A phenylalanine, next to a methionine, sits on a loop of the target, a bacterial TfoX N-terminal domain-containing protein. The site around it mixes more methionines and aromatic rings with several arginines, and a 69-residue minibinder was modelled with two helices lying against it. Every structure and outcome here was predicted by computer, and none was tested at the bench.

Target: MAWTKASQGMVDLFHACLPEGPGLERRRMFGQPCAFVNGNMFAGLLQEVAFARLPPTLHAALDAEFGVRHFEPMPGRPMRAYVVLPDAVLEDEGRYSELLQAAYAFTSAMPPKDKKPRKPRKT

Starting binder: SEDEELDEIATSIMEAMKRIHKAAEASGVLSPEQLERLKRIVQEQIGKLLFYVYARAAGEPEETKDEFQ

The first mutant combined Met14Val, Val53Ile and Arg56His. Binder Met14 had touched target Trp3 and Phe30, Val53 had touched target Met29 and Phe30, and Arg56 had made a backbone hydrogen bond with target Lys113. My read on the prediction was a probable loss in affinity. The mutant could not be placed reliably on the target, so no single mutation could be blamed.

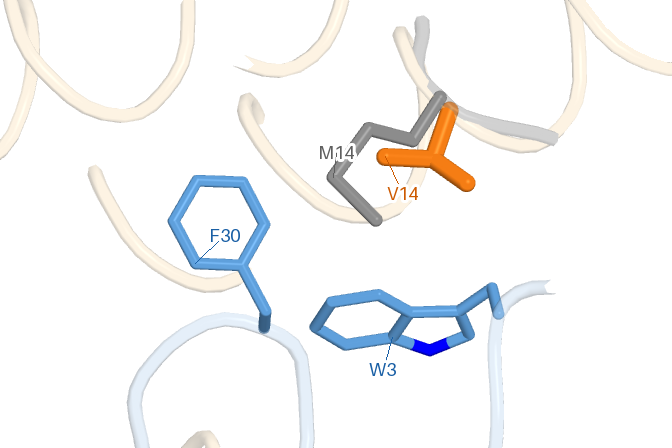
Met14Val laid onto the earlier pose, with the old side chain in gray, the new one in orange, and target Trp3 and Phe30 in blue. The close-ups each come from a single predicted structure, whose polar contacts are dashed; some don't hold up in repeat predictions, and the text doesn't count them.

Next came Ser1Trp, Thr11Phe and Tyr54Ala. Ser1 had no stable partner and Thr11 only grazed the target, but Tyr54, on the second helix, nestled among target Phe30, Met41, Leu46, Phe71 and their neighbours. Against the start, this mutant was predicted to be a poorer binder. Its position was uncertain, though removing the tyrosine ring seemed the likeliest cause.

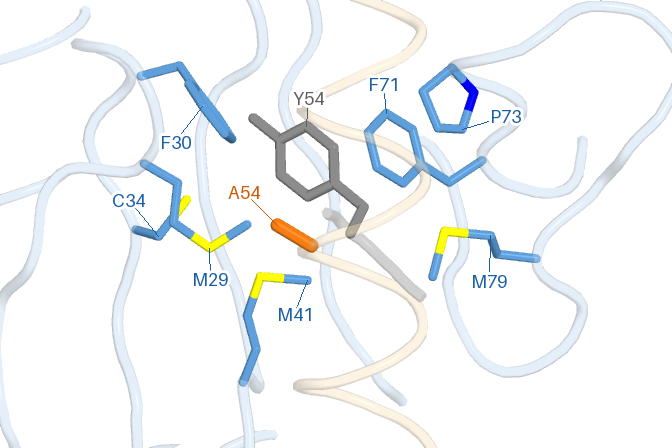
Tyr54Ala among target Met29, Phe30, Met41, Phe71, Pro73 and Met79.

Glu67Leu changed a loop residue near the binder's tail that had no lasting contact with the target. The predicted call was greatly enhanced binding, and this became the best design so far. Leu67 settled against target Met74, while binder Glu60 formed a salt bridge with target Arg53, and binder Glu63 and Asp66 engaged target Arg77. A hydrophobic anchor may have held the whole tail in place.

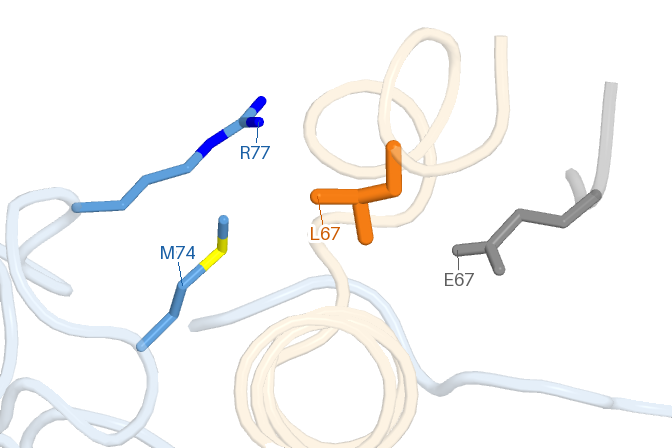
Glu67Leu beside target Met74 and Arg77, with the old binder laid onto the new pose.

Phe51Val removed a second-helix ring that lay against target Met74, Arg77 and Met79. It seemed to leave predicted affinity lower. Valine reached target Pro73, Met74 and Arg77 but not Met79, and binder Asp66 lost its salt bridge. The side chain was probably too short to span this patch.

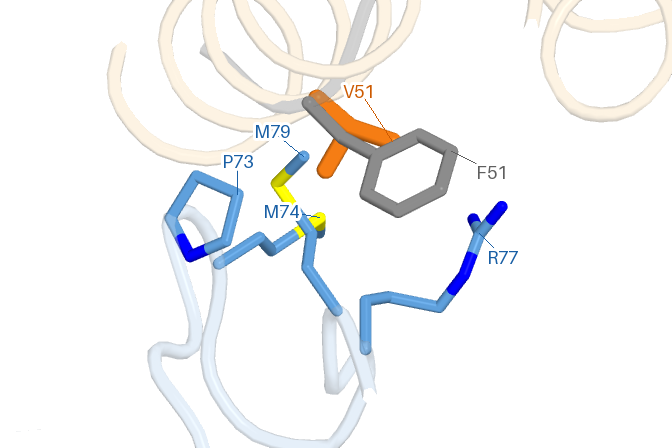
Phe51Val with target Pro73, Met74, Arg77 and Met79.

Asp7Ser altered a first-helix residue that hydrogen-bonded to the backbone of target Phe30. I read the prediction as a probable gain in affinity, and the mutation was kept. Serine preserved that bond and also fitted against target Met29 and Phe30, while binder Asp3 picked up target Met29 and Phe36. A small, neutral side chain likely suited this greasy spot better than a carboxylate.

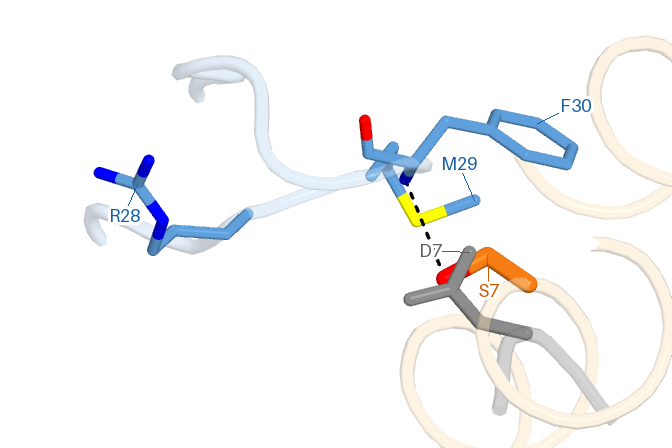
Asp7Ser beside target Arg28, Met29 and Phe30.

Lys18Val replaced a first-helix lysine that just brushed target Met1. Against the best design so far, binding was predicted to be essentially unchanged, so lysine stayed. Valine made fuller contact with Met1, apparently too little to matter alone.

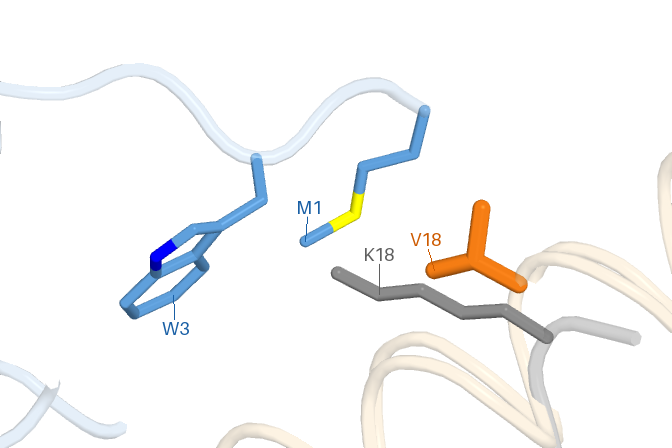
Lys18Val near target Met1 and Trp3.

Another mutant joined Ser7Asp, Lys18Val and Tyr54Phe, changing the serine by target Phe30, the lysine near target Met1 and the tyrosine in the hydrophobic pocket. The predicted call was reduced binding. Phenylalanine kept the tyrosine's contacts, but binder Asp3 lost target Met29 and Phe36. Undoing the serine mutation could explain the drop, leaving the worth of the tyrosine's hydroxyl unsettled.

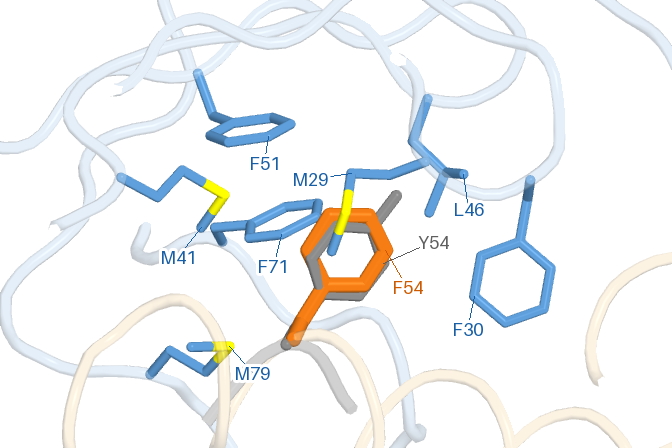
Tyr54Phe among target Met29, Phe30, Met41, Leu46, Phe51, Phe71 and Met79.

Val53Phe enlarged a second-helix residue that rested on target Phe30. Modelled affinity appeared to end up lower. The ring added contact with target Met29, but binder Ser1 and Asp3 lost contacts, including Asp3's with that same methionine. The extra bulk may have nudged the first helix aside.

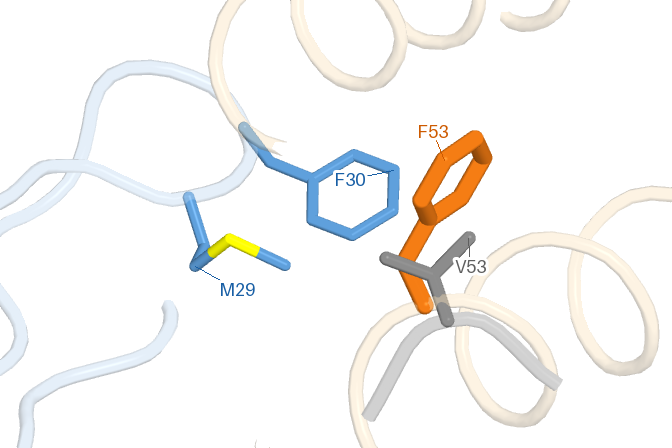
Val53Phe against target Met29 and Phe30.

Met14Ile, Lys18Val and Lys22Asn came together along the first helix, where Met14 touched target Phe30, Lys18 skimmed target Met1 and Lys22 had no regular partner. My read was a probable gain in predicted affinity, and all three were carried forward. Ile14 touched both target Trp3 and Phe30, Val18 met target Met1, and Asn22 hydrogen-bonded to that methionine's backbone. Binder His21, Lys39 and Val42 also closed around it. Together the mutations seemed to cradle the target's N-terminus, although valine alone had made no clear difference.

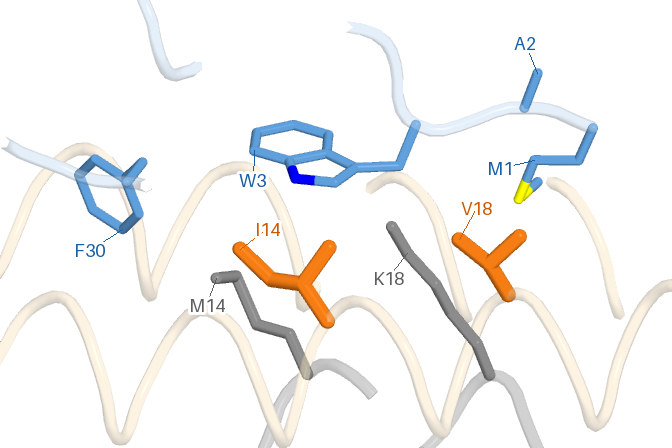
Met14Ile and Lys18Val with target Met1, Ala2, Trp3 and Phe30.

Phe51Trp put a larger ring on the binder where phenylalanine touched target Met74, Arg77 and Met79. Compared with the best design so far, it was predicted to make a poorer binder. Like valine, tryptophan missed Met79, and binder Leu67 also slipped off target Arg77. Shape probably mattered more here than sheer hydrophobic area.

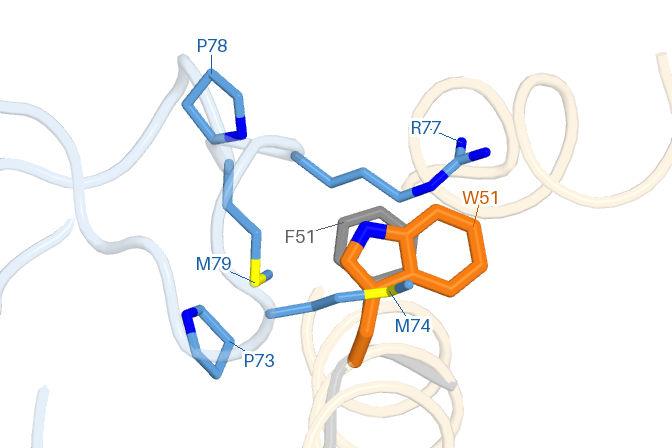
Phe51Trp with target Pro73, Met74, Arg77, Pro78 and Met79.

Ala58Asp changed a second-helix alanine that touched target Tyr82 and made a backbone hydrogen bond with target Arg53. The computed verdict was weaker binding. Aspartate gained a salt bridge to Arg53 and a hydrogen bond to Tyr82, but binder Ala57 lost its backbone pairing with target Met41. The new polar contacts may not have repaid that loss and the cost of stripping water from a charge.

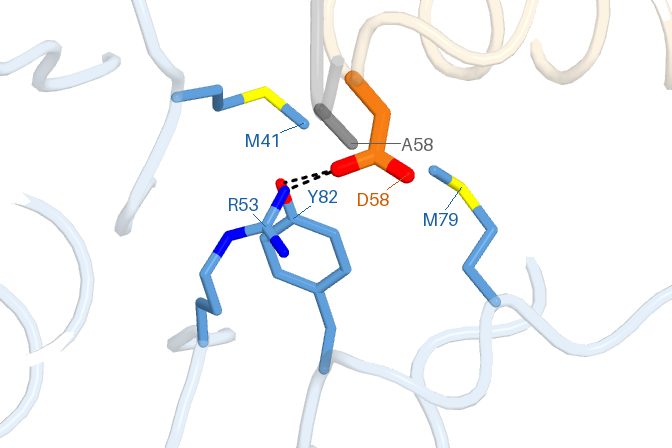
Ala58Asp among target Met41, Arg53, Met79 and Tyr82.

Leu50Gln put a polar side chain where leucine lay against target Trp3, Phe30 and Pro73. It seemed to leave predicted affinity about where it was, and leucine stayed. Glutamine still touched Phe30 and Pro73 and hydrogen-bonded to Trp3 and the Pro73 backbone, perhaps an even trade for the lost hydrophobicity.

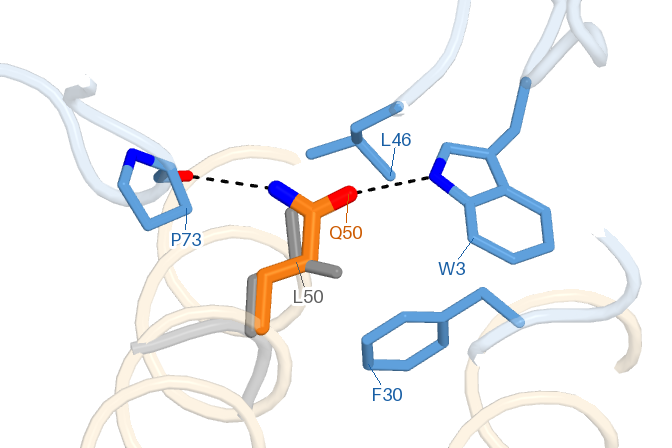
Leu50Gln with target Trp3, Phe30, Leu46 and Pro73.

Lys39Glu, Tyr54Ala and Leu67Ala altered the binder's contacts with target Met1, the hydrophobic pocket, and target Met74 and Arg77, respectively. I read the prediction as a probable loss in affinity. Glu39 still reached Met1, but Ala54 touched only target Met79, and Ala67 lost its hold. Trimming both large side chains likely did the damage, in unknown shares.

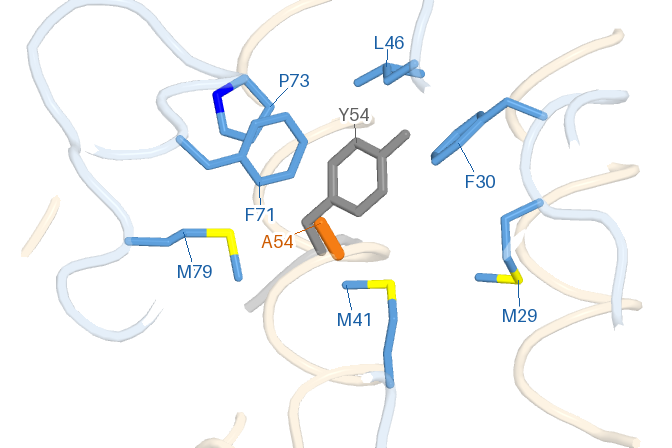
Tyr54Ala with target Met29, Phe30, Met41, Leu46, Phe71, Pro73 and Met79.

Ser7Asp was then tried alone, replacing the serine tucked against target Met29 and Phe30. Against the best design so far, the mutant was expected to bind less well. Aspartate hydrogen-bonded to the backbone of both target Phe30 and Gly31, yet binder Asp3 lost target Met29, Phe36 and a salt bridge with Lys113. Serine again seemed to let the start of the helix sit more snugly.

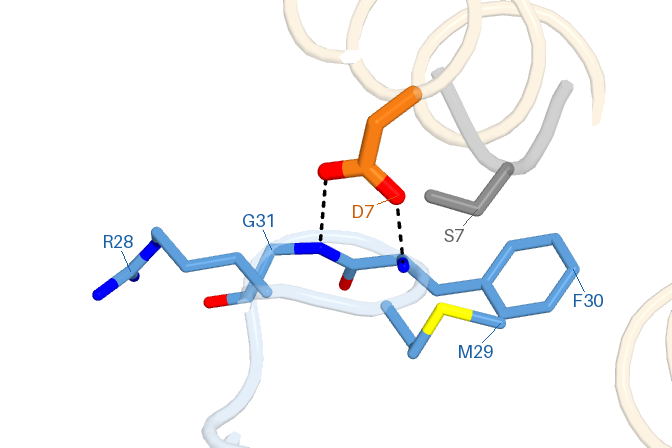
Ser7Asp beside target Arg28, Met29, Phe30 and Gly31.

Ser12Pro, Phe51Tyr and Glu63Leu were made together. Binder Ser12 had no consistent contact, Phe51 covered target Met74, Arg77 and Met79, and Glu63 made a backbone hydrogen bond with that arginine. The predicted call was no real change in binding, and none was kept. Tyrosine covered the same patch, Leu63 retained the backbone bond, and Pro12 stayed out of the interface. A single six-membered ring appeared to fit position 51 with or without a hydroxyl, though opposing effects could have cancelled.

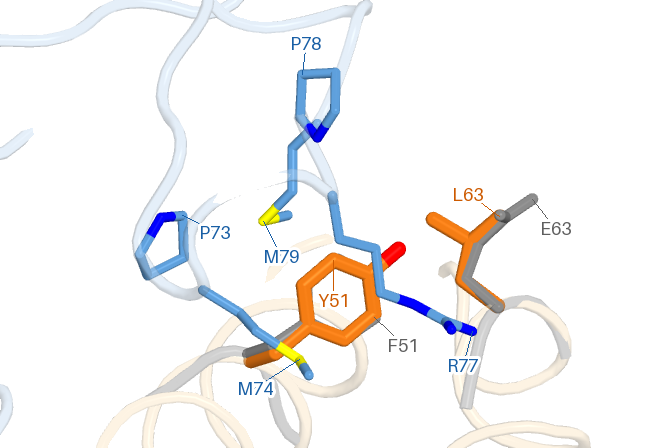
Phe51Tyr and Glu63Leu with target Pro73, Met74, Arg77, Pro78 and Met79.

Ala57Trp enlarged an alanine that sat against target Phe36 and Met41 and paired backbone to backbone with the latter. It appeared to leave predicted affinity far lower. Tryptophan added target Met29 to those neighbours, but the backbone bond vanished and binder Asp3 lost its contacts with target Met29, Phe36 and Lys113. The bulky ring probably wedged the two backbones apart.

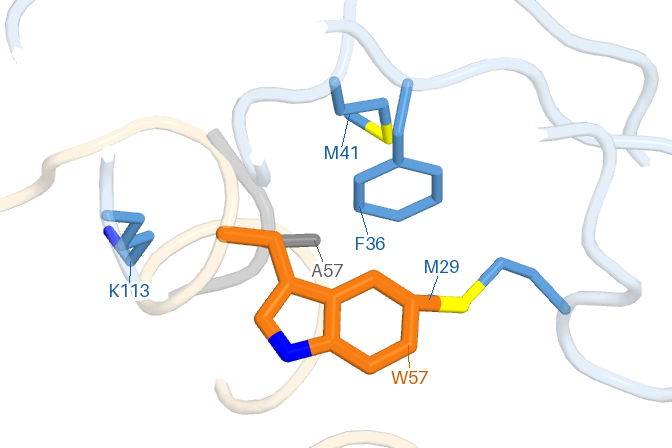
Ala57Trp among target Met29, Phe36, Met41 and Lys113.

The best design overall carried Asp7Ser, Met14Ile, Lys18Val, Lys22Asn and Glu67Leu. It was predicted to bind far better than the start, with a confidently modelled interface.

Final binder: SEDEELSEIATSIIEAMVRIHNAAEASGVLSPEQLERLKRIVQEQIGKLLFYVYARAAGEPEETKDLFQ

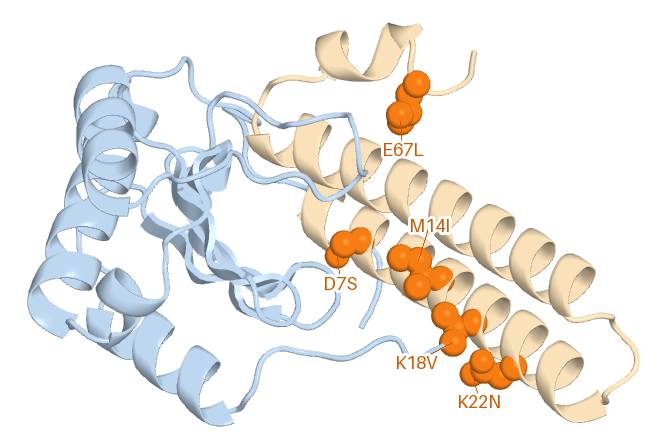
The final complex, with the target in pale blue, the binder in pale orange, and side chains that differ from the start as orange spheres.

For this target, the predictions favored a hydrophobic interface with closely matched side chains. On the binder, that meant an aromatic ring at 54 in the pocket beside target Phe30, a phenylalanine-sized ring at 51 reaching target Met79, and leucine at 67 anchoring the tail on target Met74. On the first helix they favored a small, neutral serine at 7 and, as a group, Ile14, Val18 and Asn22 around the target's N-terminus. Binder position 50 accepted leucine or glutamine. The predictions argued against added bulk at 53 and especially 57, and against aspartate at 7 or 58, since those mutations bought new contacts at the expense of existing ones.